Binder variants against an archaeal 5-formyltetrahydrofolate cyclo-ligase

The target is 5-formyltetrahydrofolate cyclo-ligase from Archaea.

Target sequence: MQQRLFHSSWYQDAHTILFYVSYNNEVHTHTMIQESLLQMKTVIVPKTDTQNKTLILSELSSWDDLYPGAYTILEPRDNRLRVIPFSQIDLCIIPGVVFDCKGNRVGYGGGYYDKLLKTRCHAHRIGLAFELQIVNSIPTETHDIQVEKIITEERTIECS

Starting binder sequence: MDYKDIMAAYAKEYSRRFGGSPYHHDVMQFFRDLILFVNSEKTLNRAFADPKFRALFGKLSDEEQQFLINAYNELKAWFRANR

Backbone model:
Amino acid sequence: MQQRLFHSSWYQDAHTILFYVSYNNEVHTHTMIQESLLQMKTVIVPKTDTQNKTLILSELSSWDDLYPGAYTILEPRDNRLRVIPFSQIDLCIIPGVVFDCKGNRVGYGGGYYDKLLKTRCHAHRIGLAFELQIVNSIPTETHDIQVEKIITEERTIECS
Amino acid sequence: MDYKDIMAAYAKEYSRRFGGSPYHHDVMQFFRDLILFVNSEKTLNRAFADPKFRALFGKLSDEEQQFLINAYNELKAWFRANR
């Protein structure tokens, strides 16, 4: 998955990249984040604000600035937050429970990514998934935000 | 309809109905486990009998418990019809 992402034009042209920090059996992003820092990409990671049900977007200067936070997911320490607006992000790497080839996804709930993605911006949206997470169809609602590509261990899916 | 499409539909509906649940994230992780590891009635039963899941299930509201029972029964029926 990492090589498919890193060789894509969307990754190569992006300067500011939002990565989810993988947890449990998600597609692993820890090495992708660390390598993106080494490639001089501006790496943004989320911090969960459970009170407001939003994501705080923070620039990550070093992997070592992460510690276990909400839901035991690694996130930036409060004294290391470098908050940035979503409008600065060129590329979003988005998690999900399940995806379809049209770019629909089911997230982990709480609406955090849904709220973020409703903000109008020009960022490209790539989902990372295992092939086993790709289904034939997901029920859609009128205002659902889709991902534009899905990268699996087997392929890159161009959605739509 | 394939069994994974059933799982996806239940995951989507759970997220819509129970987004305010304190256990929402954990239940969505369970749906992810179903999608990744269940491909038969045997593995379906193993997933729903797993001690981590049983502990989570016991904390859920009556309405959430019934929702997951409905998902189990629909998936079980699908696997039996497609043996």

Every structure and binding effect described here is computed rather than measured.

The first design puts lysine in place of Arg16, tyrosine in place of His24 and valine in place of Ile35 in the starting binder. On the target, the arginine grazes Glu141, the histidine meets Gly109 and the Tyr108 backbone, and the isoleucine touches Val97, Val98 and Gln133. These changes have essentially no effect on predicted binding. The lysine forms a salt bridge with target Glu141 while the valine loses Val97, so gains and losses may cancel. The starting binder remains the current lead.

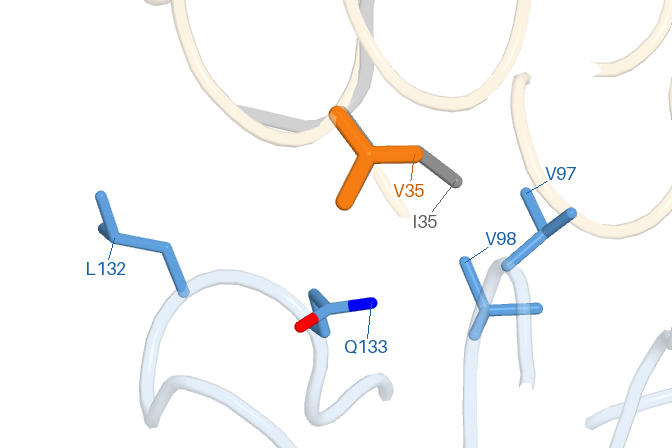
Valine (orange) in place of Ile35 (gray), with target Val97, Val98 and Gln133 (blue). Only one of the repeated predictions is pictured each time, with dashes for its possible hydrogen bonds; the text counts only contacts that most of the models share.

Next come valine in place of His24 and phenylalanine in place of His25, in the binder's second helix. The former histidine hydrogen-bonds to the target's Tyr108 backbone, and the latter rests on target Tyr71. All told, this variant is predicted to bind far more strongly, and it becomes the current lead. The valine gives up the hydrogen bond, while the phenylalanine nestles among target Tyr23, Tyr71, Ile73 and Tyr108. Aromatic packing may help, but neither change is tested alone.

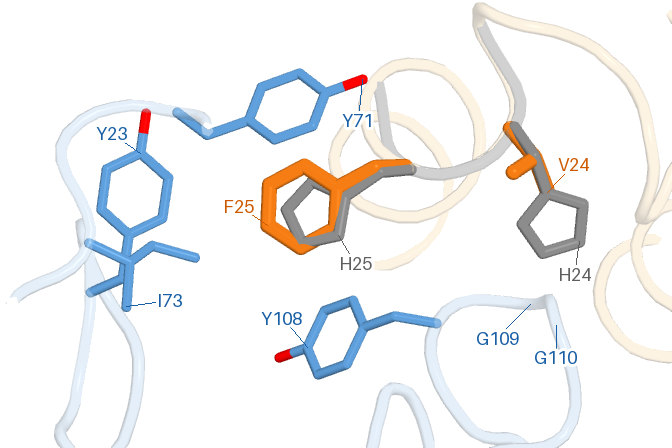
Valine in place of His24 and phenylalanine in place of His25, with target Tyr23, Tyr71, Ile73 and Tyr108.

Leucine in place of Arg32 is paired with arginine in place of Glu74, which has no steady target contact. Arg32 hydrogen-bonds to target Asn25 and Tyr108 and lies against Glu26 and Val97. Predicted binding after these changes is stronger, and both are kept. The leucine touches target Asn25, Glu26, Val97 and Gln133, and binder Phe37 now reaches target Asn25. A compact nonpolar side chain may fit here better than a long charged one, though position 74 could also contribute.

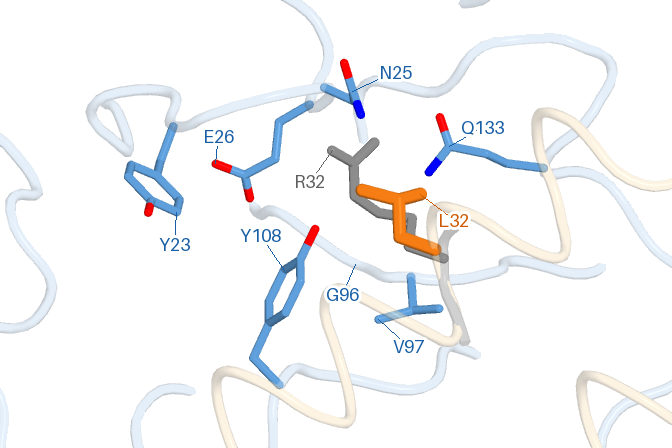
Leucine in place of Arg32, with target Asn25, Glu26, Val97 and Gln133.

The next design has methionine in place of Val24, which skims target Tyr108 and Gly109, and asparagine in place of Leu36, which presses on target Phe130 and Gln133. Grafting these onto the current lead greatly loosens its modelled grip. The methionine rests on target Gly109, while the asparagine trades both of leucine's partners for Leu132. Losing nonpolar cover over Phe130 is a plausible cost.

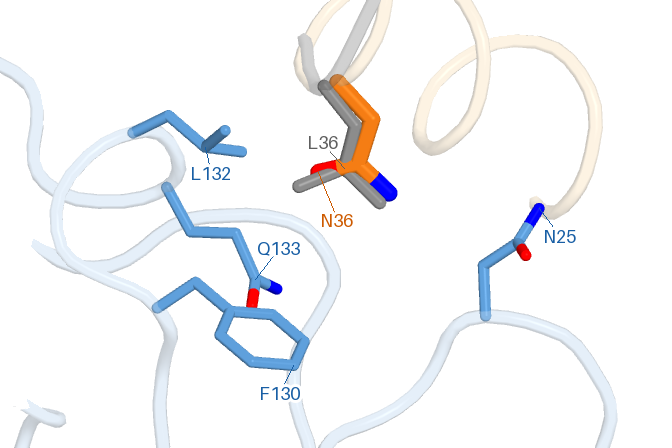
Asparagine in place of Leu36, with target Phe130, Leu132 and Gln133.

The second helix now takes isoleucine in place of Met28, tryptophan in place of Gln29 and threonine in place of Phe37. On the target, the methionine touches Val97 and Tyr108, the glutamine Tyr23, Asn24 and Tyr108, and the phenylalanine Asn25. The combination sharply weakens predicted binding. The tryptophan adds target Glu26, but the isoleucine misses Val97, and target Asn25 loses both position 37 and its hydrogen bond from binder Asp33. The shorter, branched replacements may lack the necessary reach.

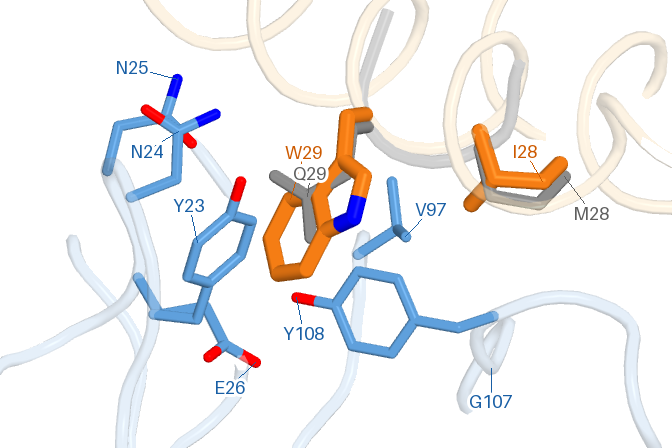
Isoleucine in place of Met28 and tryptophan in place of Gln29, with target Tyr23, Val97 and Tyr108.

The first helix receives arginine in place of Asp5, arginine in place of Ala8 and glutamate in place of Lys12. The aspartate hydrogen-bonds to target Asn136 and Ser137, the alanine sits against Val98 and Val135, and the lysine pairs with Asp144. Overall, this variant is expected to bind far more weakly. It cannot be placed reliably on the target, so its contacts are unknown. Crowding at position 8 and repulsion between the glutamate and target Asp144 are reasonable guesses.

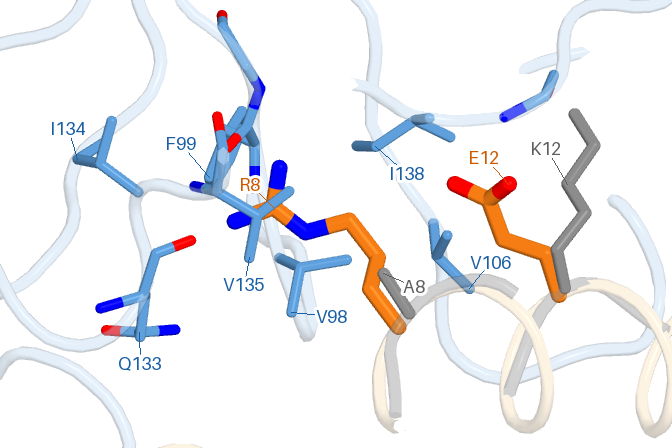
Arginine in place of Ala8 and glutamate in place of Lys12, overlaid on the earlier design's pose, with target Val98, Val106 and Val135.

Another design combines arginine in place of Lys12, histidine in place of Phe25 and valine in place of Leu36. The old residues' target partners include Asp144, the tyrosine cluster around Tyr71, and Phe130, respectively. Computed binding afterward is much weaker. The arginine keeps the salt bridge and the histidine keeps the tyrosines, but the valine only brushes target Leu132. Position 36 again seems the likeliest cause.

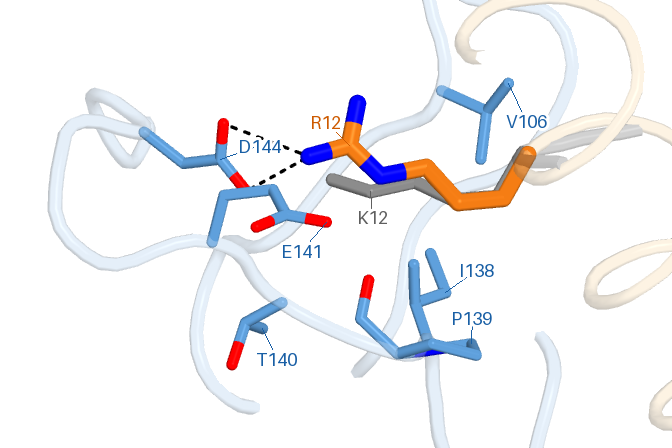
Arginine in place of Lys12, with target Val106, Glu141 and Asp144.

Histidine in place of Phe25 now comes with threonine in place of Ile69 and leucine in place of Lys76, the last two in the fifth helix. Only the phenylalanine has steady target contacts, with Ile73 and the tyrosine cluster. Adding these changes to the current lead improves its predicted grip, and all three carry forward. The histidine loses target Ile73, and the other two stay off the interface. The contacts do not explain the gain.

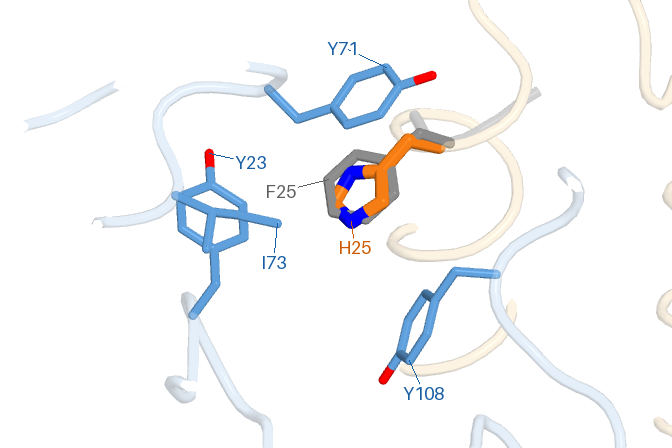
Histidine in place of Phe25, with target Tyr23, Tyr71, Ile73 and Tyr108.

Next are asparagine in place of Ala8, which touches target Val135, and tryptophan in place of Phe31, which grazes target Val97. The pair greatly weakens modelled binding. The tryptophan remains peripheral. The asparagine bonds to the target's Ser137 backbone, but binder Asp5 loses its hold on target Asn136, suggesting that extra bulk at position 8 disturbs the neighboring hydrogen bonds.

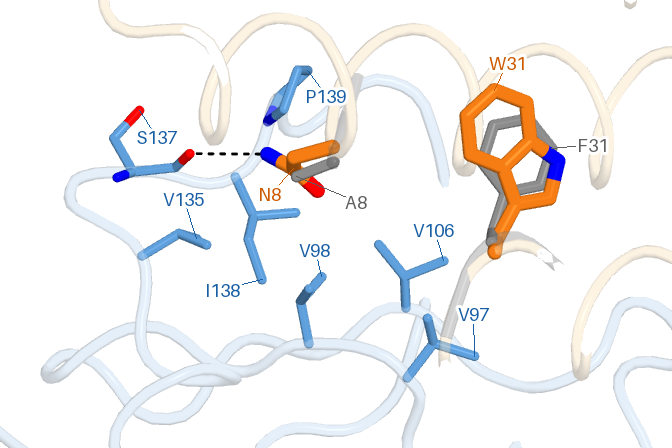
Asparagine in place of Ala8 and tryptophan in place of Phe31, with target Val97, Val135 and Ser137.

Lysine in place of Ser15 accompanies phenylalanine in place of Leu32. The serine just reaches target Gly109, while the leucine lies among Asn25, Glu26, Val97 and Gln133. Taken together, the changes give a variant predicted to bind much more weakly. The lysine gains a salt bridge to target Asp114 and the phenylalanine keeps leucine's partners, but binder His25 and Met28 both lose contacts. The larger ring may nudge their helix out of position.

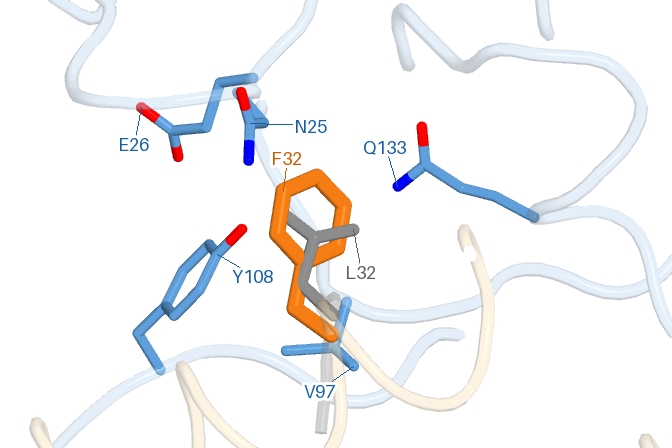
Phenylalanine in place of Leu32, with target Asn25, Glu26, Val97 and Gln133.

The following design uses serine in place of His25, from the target's tyrosine cluster, and tryptophan in place of Met28, which spans target Val97 and Tyr108. Binding after these changes is predicted to be far weaker. The tryptophan spreads onto target Glu26, Gly96 and Gly107, while the serine bonds to Tyr108 but leaves Tyr23 and Tyr71. Lost ring packing, crowding at position 28, or both may be responsible.

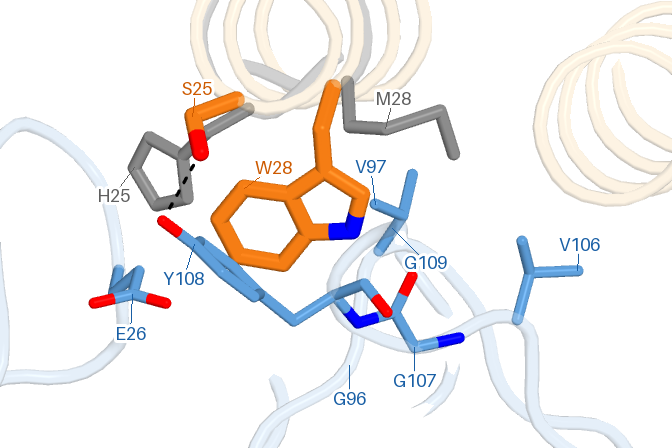
Serine in place of His25 and tryptophan in place of Met28, with target Val97, Gly107 and Tyr108.

Arginine in place of Lys4 is tried with glutamine in place of the loop residue Gly20. The lysine bonds to the target's Leu132 backbone, and the glycine skims target Lys53. Grafting both onto the current lead leaves its computed grip about unchanged, so neither is kept. New hydrogen bonds reach target Ile134 and Lys53, perhaps offset by the one lost between binder Asp5 and target Ser137.

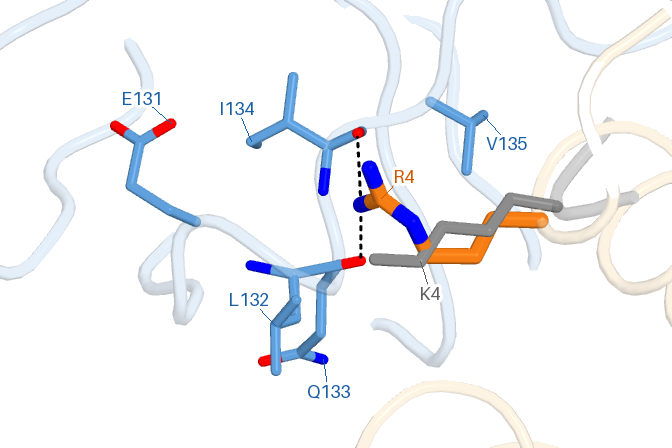
Arginine in place of Lys4, with target Leu132 and Ile134.

Then come histidine in place of Ser15, tryptophan in place of Met28 and isoleucine in place of Leu32. The serine lies near target Gly109, and the other two share target Val97. This set markedly weakens expected binding. The histidine and tryptophan add hydrogen bonds, but the isoleucine loses target Glu26 and Gln133. As in the earlier Trp28 design, binder Gln29 leaves target Tyr108, which hints at crowding.

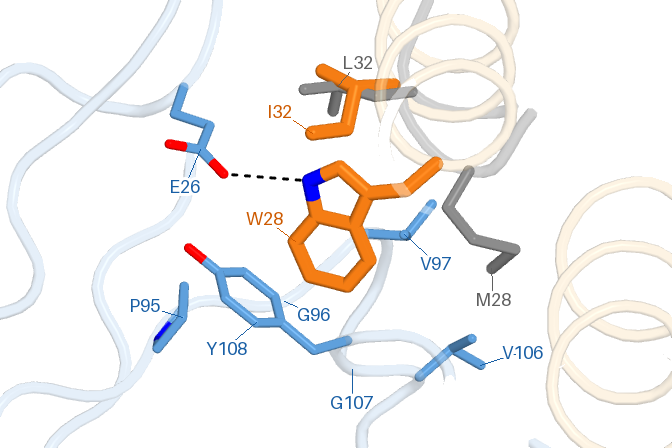
Tryptophan in place of Met28 and isoleucine in place of Leu32, with target Glu26, Val97 and Tyr108.

Tyrosine in place of Asp5 joins threonine in place of Ile35. The aspartate bonds to target Asn136 and Ser137, and the isoleucine rests on Val98 and Gln133. On balance, the variant is modelled as binding more weakly. The threonine keeps isoleucine's partners, while the tyrosine lies on target Ser137 and Pro139 without hydrogen bonding. The missing bonds probably matter, as may a polar group beside target Val98.

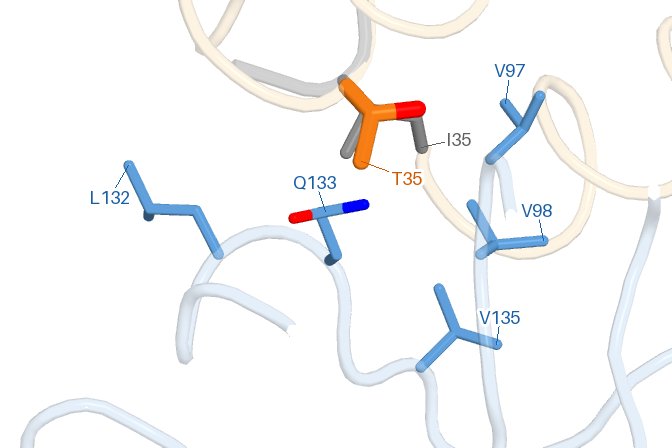
Threonine in place of Ile35, with target Val98 and Gln133.

Another design places tyrosine in place of both Gln29, which touches target Tyr23 and Tyr108, and Ile35, which touches target Val98 and Gln133. Predicted binding afterward is about the same, and the current lead stays. Both rings find new partners, but binder Ala8, His25 and Leu32 shed contacts, possibly cancelling any benefit.

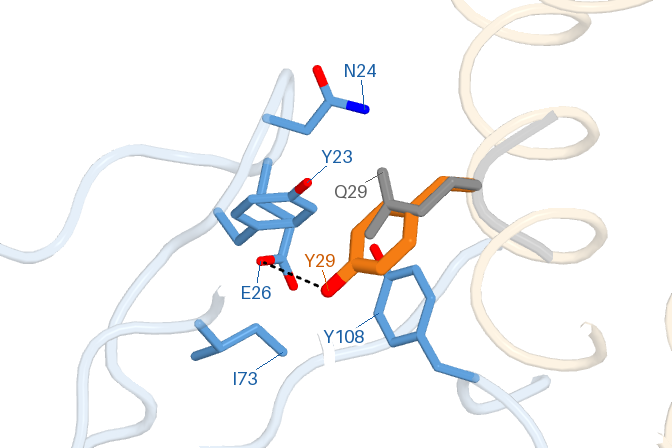
Tyrosine in place of Gln29, with target Tyr23, Asn24, Glu26 and Tyr108.

Glutamate in place of Asp5 is paired with histidine in place of Gln29. The aspartate holds target Asn136 and Ser137, and the glutamine leans on Tyr23 and Tyr108. Making these changes leaves the current lead's predicted grip much as it was, and they are not adopted. The histidine adds target Glu26. The glutamate loses the backbone bonds but still hydrogen-bonds to target Asn136, which may suffice.

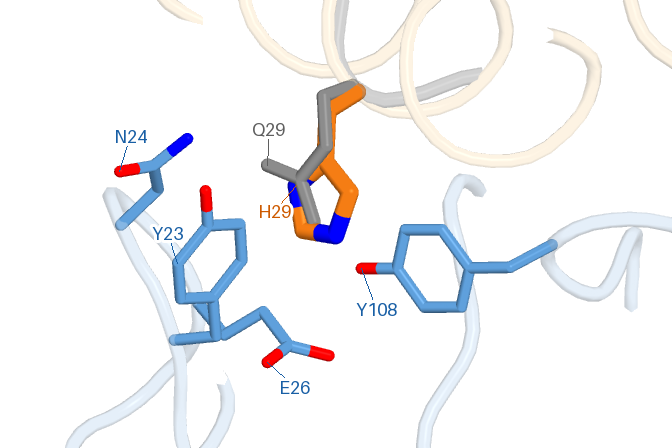
Histidine in place of Gln29, with target Tyr23, Glu26 and Tyr108.

The best design overall differs from the start by Val24, Leu32, Thr69, Arg74 and Leu76. It is predicted to bind far more strongly than the start, with a confidently modelled interface.

Final binder sequence: MDYKDIMAAYAKEYSRRFGGSPYVHDVMQFFLDLILFVNSEKTLNRAFADPKFRALFGKLSDEEQQFLTNAYNRLLAWFRANR

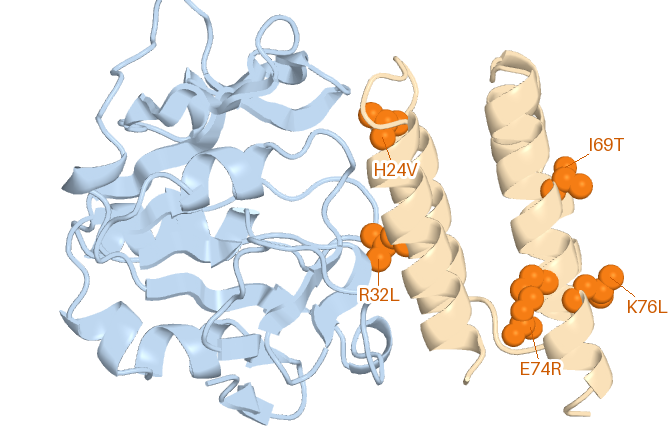
The final complex, with the target pale blue, the binder pale orange and side chains that differ from the start as orange spheres.

Because changes always come in groups, the lessons for single positions are inferences. In the binder's first helix, the predictions favor an acidic hydrogen-bond partner at position 5 for target Asn136, a small residue at 8 against Val135, and a positive charge at 12 facing Asp144. In the second, they favor valine at 24, a ring at 25 among the target's tyrosines, methionine at 28 across target Val97 and Tyr108, and leucines at 32 and 36 against target Val97 and Phe130, respectively. Positions 29 and 35 accept more variety. The predictions argue against added bulk at 8, 28 or 32, isoleucine at 28 or 32, and shorter or polar replacements at 36. Extra contacts tend not to pay when they cost neighboring residues theirs.